The target is a DUF5640 domain-containing protein from Bacilli, possibly just one domain of it, and the binder is a nanobody.

Target sequence: MSCFAFFTIFLLTACGASTQDNLQSQKWNVVATNGEAYTASFGQDTITFTFAGISMGFSYSIDGDVLTMERQDSDEGPISFNIEKNSDEYTFTAQTEDVKDQYGDLTLSEAK

Starting nanobody: QVKLEESGGGSVQTGGSLRLTCAASGRIFRTYSMGWFRQAPGKEREFVSGIIVLGGGIGYADSVKGRFTISRDNAKNTVDLQMNSLKPEDTAIYYCAAFRVTRGGISLEGVAYWGQGTQVTVSS

The predicted pose of the binder on its target:
Amino acid sequence: MSCFAFFTIFLLTACGASTQDNLQSQKWNVVATNGEAYTASFGQDTITFTFAGISMGFSYSIDGDVLTMERQDSDEGPISFNIEKNSDEYTFTAQTEDVKDQYGDLTLSEAK
Amino acid sequence: QVKLEESGGGSVQTGGSLRLTCAASGRIFRTYSMGWFRQAPGKEREFVSGIIVLGGGIGYADSVKGRFTISRDNAKNTVDLQMNSLKPEDTAIYYCAAFRVTRGGISLEGVAYWGQGTQVTVSS
């Protein structure tokens, strides 16, 4: 996918959606390797996770293939995942063993 | 060795208050959701309140909302349940639990570790 704003011989063919744009476009079902399941909704700069009707916000940013997120009301530092897209799913792989122990690796599928 | 230790149970009159404390190992405290279930005489064990490991979100059973407050202390690896405006129907054995939230929500099936339980009795 490519973006050709001013660069292209043709008028803009396809400006590919960024990973962040794709994540923001819908709600996601999340299954973690630690056995937990919830939903996620990506806003402009906040992810909302919903567990059994309980919602939480994280601030987040995406730089390349790395998601970094941070709890707004915690002294815990930011946590990071490597992002992979496979067909219509995303996999967030924990960057450290501590993050993996606490949160697992995540698989995101479309919730509609 | 992995264990959960409750304290703070006892007897109070209707309208009284009690504070329960659960201490867990650091590994359990960081990797599981932590909370409280209770079992009244003749009833099944039910969820009371919990703090979700991802993001620290707090949940309450409808029957205790506004009266109970759950909190955690990361330095001490403890989870406390402040119980105010107690009613006779709150009488139960209260269990600390380390649990996972699954597609079925919060249930007994998701509990990995239980405390031994502490009795709470609320008299008229």
């Amino acid at each position: 996918m490519s973006c050709f704003a001013f660069f292209t011989i043709f008028l803009l063919t396809a400006c590919g959606a960024s990973t962040q744009d794709n994540l923001q476009s819908q709600k996601w079902n999340v299954v973690a390797t630690n056995g937990e399941a919830y939903t996620a909704s990506f806003g402009q700069d906040t992810i909302t996770f919903t567990f059994a009707g309980i919602s939480m916000g994280f601030s987040y940013s995406i730089d390349g293939d790395v998601l970094t997120m941070e709890r707004q009301d915690s002294d815990e530092g930011p946590i990071s995942f490597n992002i992979e897209k496979n067909s219509d799913e995303y996999t967030f792989t924990a960057q450290t063993e501590d993050v993996k122990d606490q949160y697992g690796d995540l698989t995101l599928s479309e919730a509609k | 060795q992995v264990k959960l230790e409750e304290s703070g149970g006892g007897s109070v009159q209707t309208g009284g208050s009690l504070r329960l404390t659960c201490a867990a190992s650091g590994r359990i405290f960081r990797t599981y959701s932590m909370g409280w279930f209770r079992q009244a005489p003749g009833k099944e064990r039910e969820f009371v309140s919990g703090i979700i490991v991802l993001g620290g979100g707090i949940g309450y059973a409808d029957s205790v909302k506004g009266r109970f407050t759950i909190s955690r202390d990361n330095a001490k690896n403890t989870v406390d349940l402040q119980m105010n405006s107690l009613k006779p129907e709150d009488t139960a054995i209260y269990y600390c639990a380390a649990f996972r939230v699954t597609r079925g929500g919060i249930s007994l099936e998701g509990v990995a570790y239980w405390g031994q339980g502490t009795q709470v009795t609320v008299s008229s």

Both chains are numbered sequentially, with no antibody numbering scheme. The target's site combines aromatic and other greasy residues on strands (Tyr38, Phe49, Phe51, Ile54, Met56, Phe58) with polar ones such as Asn34, Glu36 and Arg71, plus helical residues from Asp98 to Tyr103. Every structure and change in binding here is computed, not measured. Each candidate is compared with the reference, the best design up to that point.

Introducing I58T into CDR2 leaves predicted affinity about the same. Isoleucine only grazes the target's Ile54, as does the smaller, more polar threonine, so there is probably little packing to lose. The reference stays.

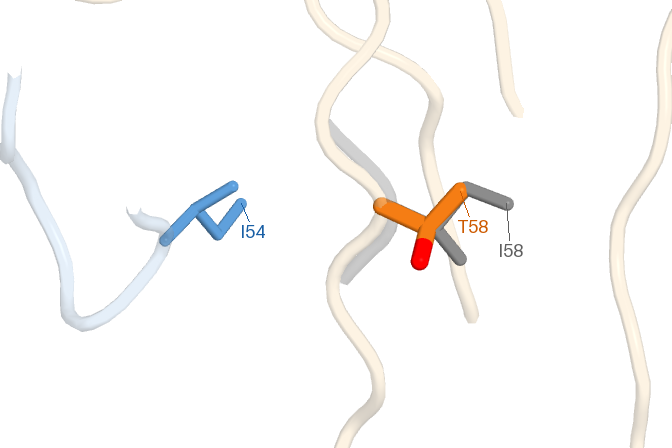
I58T beside the target's Ile54, with the old side chain in gray, the new one in orange and target residues in blue. Each close-up shows one of several predicted models, with close polar atoms joined by dashes; the text goes by what most predictions agree on, which may be fewer bonds.

V53A, also in CDR2, hardly moves predicted binding. Valine brushes the target's Glu36, Gln102 and Tyr103, whereas alanine reaches only Tyr103, and the binder's Thr31 stops packing against Asp101. These contacts seem to contribute little, and the swap is not kept.

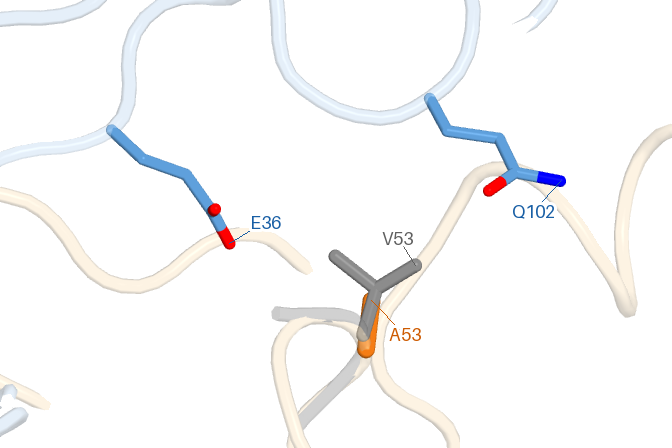
V53A with the target's Glu36 and Gln102.

When G55L enters CDR2, predicted binding is greatly weakened. Gly55 lies lightly against the target's Met56, Phe58, Arg71 and Tyr103, but with leucine the binder cannot be placed reliably. There may be no room for a side chain, or the loop may need backbone angles that suit glycine.

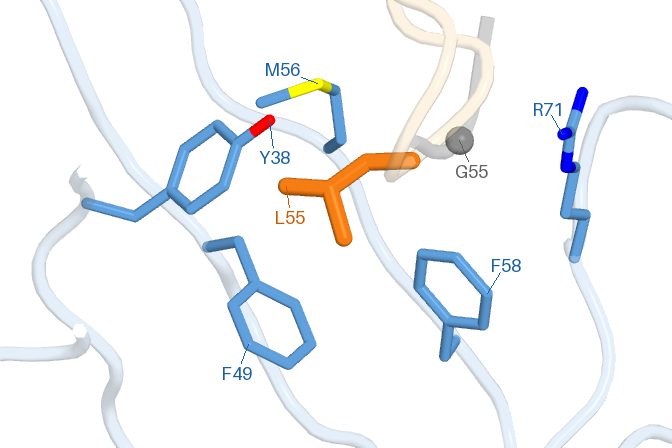
G55L among the target's Tyr38, Phe49, Met56, Phe58 and Arg71.

For V53A/G55R, predicted affinity is far lower than the reference's, and the modelled pose is uncertain. V53A alone is tolerated, so suspicion falls on the arginine, which brings bulk and a positive charge near the target's Arg71.

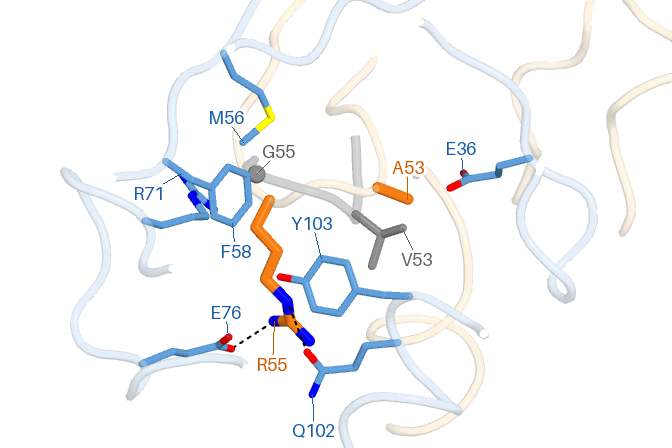
V53A/G55R with target residues including Glu36, Met56, Phe58, Arg71 and Gln102.

Introducing L54R sharply decreases predicted affinity. Leu54 of CDR2 nestles in an aromatic pocket formed by the target's Tyr38, Phe49, Phe51, Phe58 and Tyr103. Arginine yields no dependable pose, plausibly because burying a long, charged side chain there is costly.

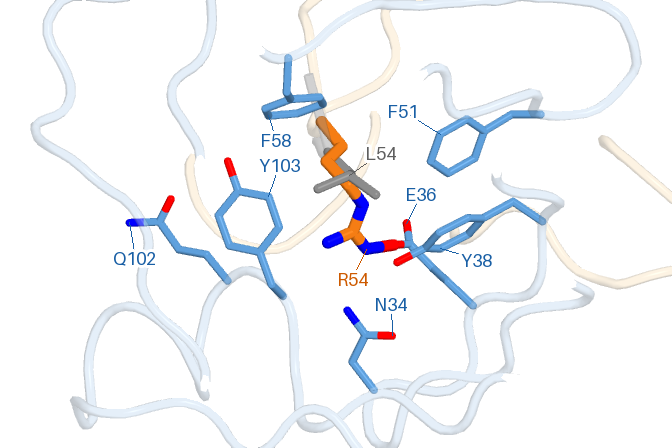
L54R with target residues including Tyr38, Phe51, Phe58 and Tyr103.

V53N is worth a look, because it greatly improves predicted binding. Where valine makes only glancing contacts, asparagine hydrogen-bonds to the backbone of the target's Gln102. The binder's Arg30, in CDR1, also gains a salt bridge to Asp98 and packs against Gln102. The amide appears to supply a polar anchor that neither valine nor alanine can offer. This candidate becomes the reference.

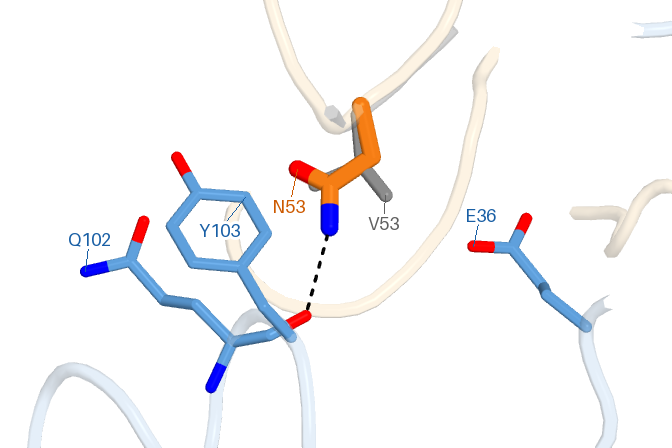
V53N beside the target's Glu36, Gln102 and Tyr103.

When I58T/S107T is introduced, predicted binding improves. Thr58 skims the target's Ile54 just as isoleucine does, and position 107 in CDR3 has no lasting target contact with either side chain. The contacts do not explain the gain. I58T is neutral in the starting design, but S107T is untested alone, so the credit stays with the pair, and both carry forward.

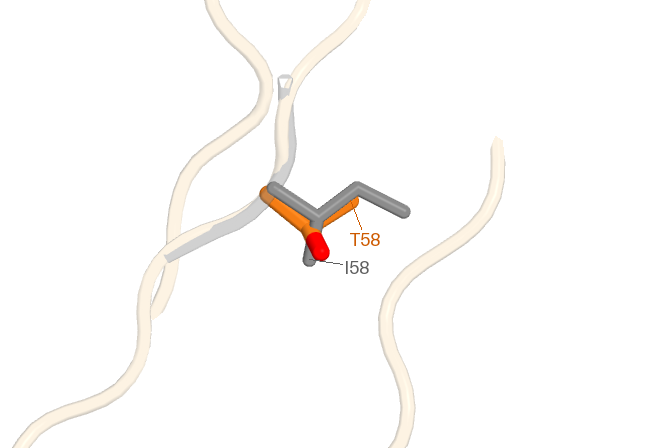
I58T, with no target residue close enough to be drawn.

Candidate G55R/R100P has far lower predicted affinity and no trustworthy pose. In the reference, Gly55 makes a backbone hydrogen bond to the target's Arg71, while Arg100 of CDR3 hydrogen-bonds to the backbone of Asn34 and packs against Asn34 and Glu36. Arginine may crowd the first site and proline may distort CDR3, but their effects cannot be separated.

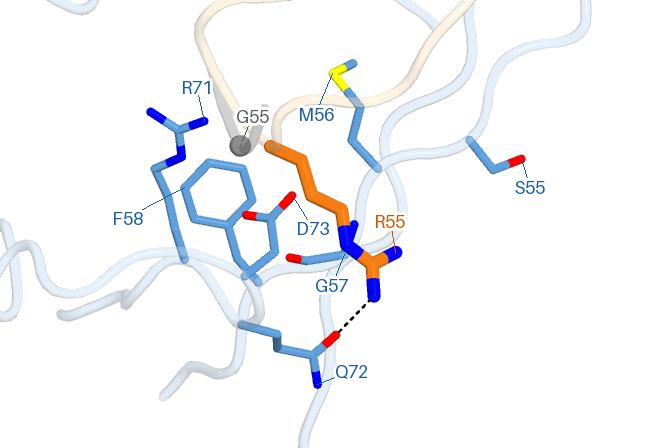
G55R with target residues including Met56, Phe58 and Arg71.

Introducing R100Q causes a large drop in predicted affinity. Glutamine keeps the hydrogen bond to the target's Asn34 backbone and the packing on Glu36, but no longer packs against Asn34. Arginine's longer reach, and perhaps its positive charge beside acidic Glu36, may be what matters.

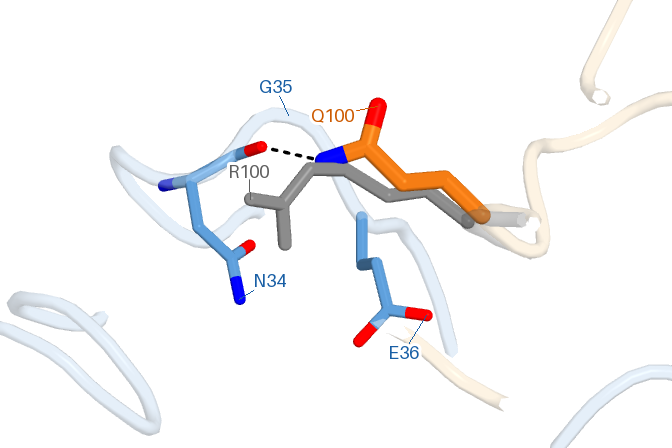
R100Q beside the target's Asn34, Gly35 and Glu36.

V101I, next along CDR3, strongly impairs predicted binding. Both residues use their backbone to hydrogen-bond with the target's Glu36 and the backbone of Ala37, and both rest on Phe51. The unchanged contacts leave the loss unexplained, though one extra carbon could strain a snug fit.

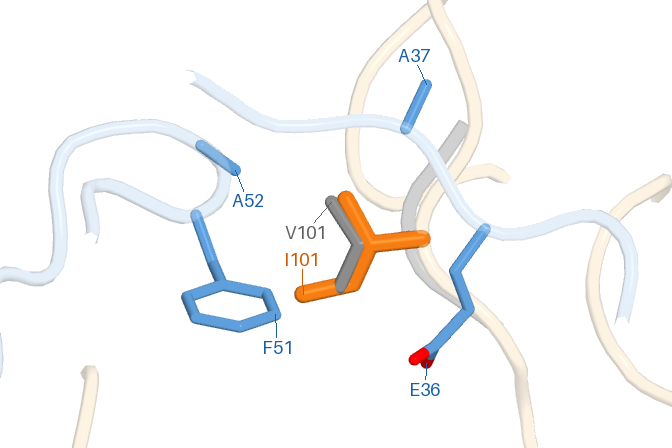
V101I with the target's Glu36, Ala37, Phe51 and Ala52.

When N53R/L54I is introduced, predicted binding is much weaker and the binder's placement becomes uncertain. The pair replaces both the asparagine bonded to the target's Gln102 and the leucine in the aromatic pocket. Either change could be responsible.

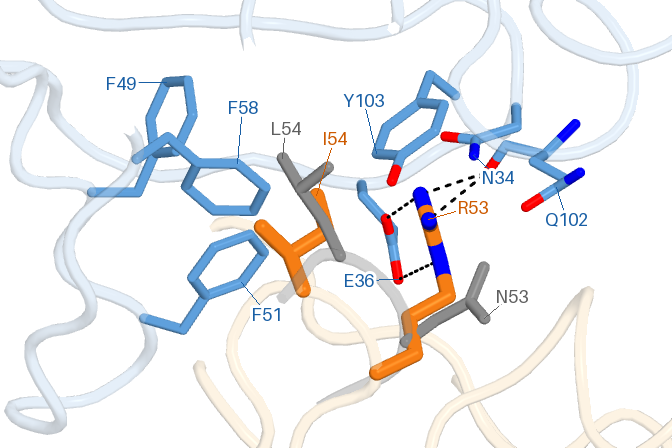
N53R/L54I with target residues including Phe49, Phe51, Phe58, Gln102 and Tyr103.

For G55M, predicted affinity falls far below the reference's. Glycine's backbone bonds to the target's Arg71, whereas methionine gives no convincing complex. Methionine is flexible and uncharged, so the trouble shared with leucine and arginine is probably having a sizeable side chain here at all.

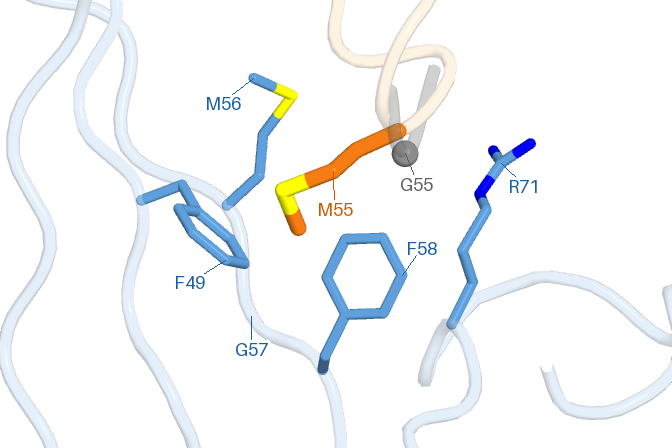
G55M with target residues including Phe49, Met56, Phe58 and Arg71.

Introducing S33N into CDR1 increases predicted affinity. Serine only just reaches the target's Glu36, while asparagine hydrogen-bonds to it. The longer side chain probably brings a donor within range of this acidic residue. This candidate is the new reference.

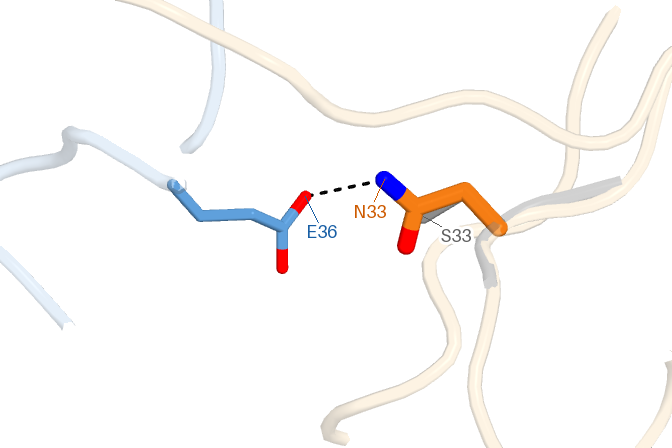
S33N beside the target's Glu36.

L54W is worth a look, because it severely impairs predicted binding. Tryptophan retains leucine's packing on the target's Phe49, Phe51, Phe58 and Tyr103, loses Tyr38, and reaches Met69, Ile79 and Phe81. Touching more residues need not mean fitting better, and the large, rigid ring may be too much for the pocket.

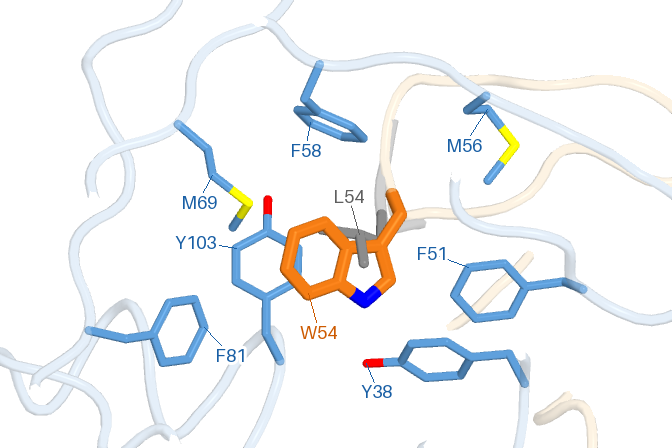
L54W with target residues including Tyr38, Phe51, Phe58, Met69, Phe81 and Tyr103.

When L54M/T58D is introduced, predicted binding is weakened. Methionine meets the same aromatic residues as leucine, and aspartate, like threonine, merely grazes the target's Ile54. However, the binder's Arg30 loses its salt bridge to Asp98. A looser pocket fit or the new negative charge could be the cause, and the pair does not tell us which.

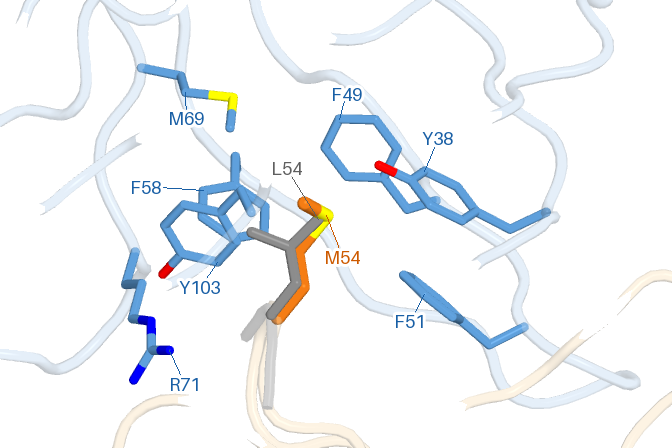
L54M with target residues including Tyr38, Phe49, Phe51, Phe58 and Tyr103.

Candidate L54I has much lower predicted affinity. Isoleucine keeps leucine's pocket contacts except the one with the target's Phe58. The binder also loses the salt bridge from Arg30 to Asp98 and the hydrogen bond from Gly55 to Arg71, and its framework Arg72 comes close to the like-charged Arg71. Isoleucine is the same size as leucine but branches nearer the backbone, which may shift how the whole binder sits.

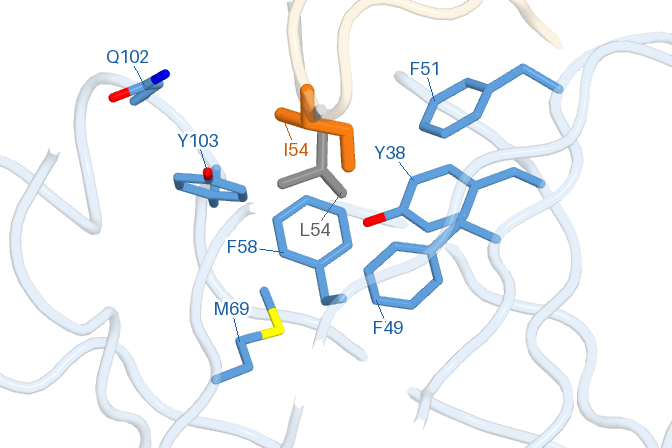
L54I with target residues including Tyr38, Phe49, Phe51, Phe58 and Tyr103.

Introducing G59P/F99L greatly decreases predicted affinity and leaves the pose unresolved. Gly59 of CDR2 lightly touches the target's Ile54, and Phe99 of CDR3 lightly touches Glu36. Such faint contacts do not account for the loss. Either swap might instead disturb the binder's own loop structure.

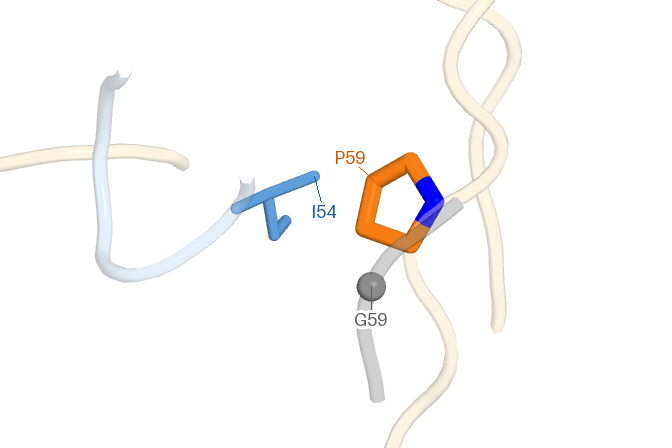
G59P near the target's Ile54.

The best design overall carries S33N/V53N/I58T/S107T. It is predicted to bind far better than the starting nanobody, and its interface is modelled with confidence.

Final nanobody: QVKLEESGGGSVQTGGSLRLTCAASGRIFRTYNMGWFRQAPGKEREFVSGIINLGGGTGYADSVKGRFTISRDNAKNTVDLQMNSLKPEDTAIYYCAAFRVTRGGITLEGVAYWGQGTQVTVSS

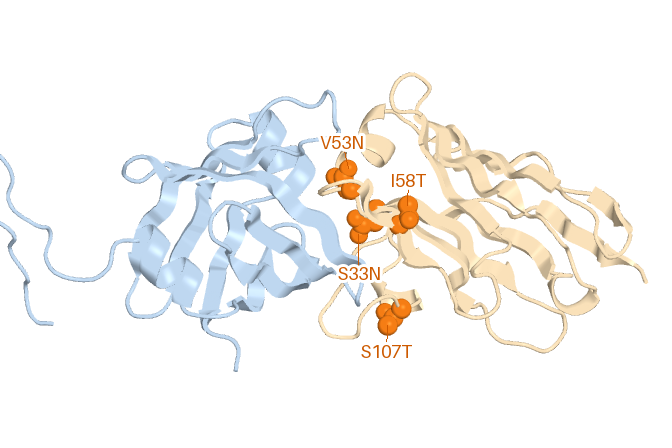
The whole final complex, with the target in pale blue, the binder in pale orange and the side chains that differ from the start as orange spheres.

Against this target, the predictions favor a precisely fitted hydrophobic center in CDR2. The binder's Leu54 fills the aromatic pocket, Ile52 packs on the target's Phe51, Ile54 and Met56, and Gly55 leaves room while bonding to Arg71 through its backbone. Around that center they favor polar partners: Asn53 for the target's Gln102 backbone, Asn33 for Glu36 and Arg30 for Asp98, with Thr31 resting on Asp101. In CDR3, they favor the long, basic Arg100 against Asn34 and Glu36 and the compact Val101 against Phe51, while Ile106 covers Ala52. Threonines at binder positions 58 and 107 help as a pair, for reasons the contacts do not reveal.

The predictions argue against charge, a bulky ring or branching next to the backbone at binder position 54, and against sizeable side chains at 55. They also disfavor trading Arg100 for glutamine or enlarging Val101 to isoleucine. The explainable gains come from turning glancing contacts into hydrogen bonds while leaving the closely packed positions alone.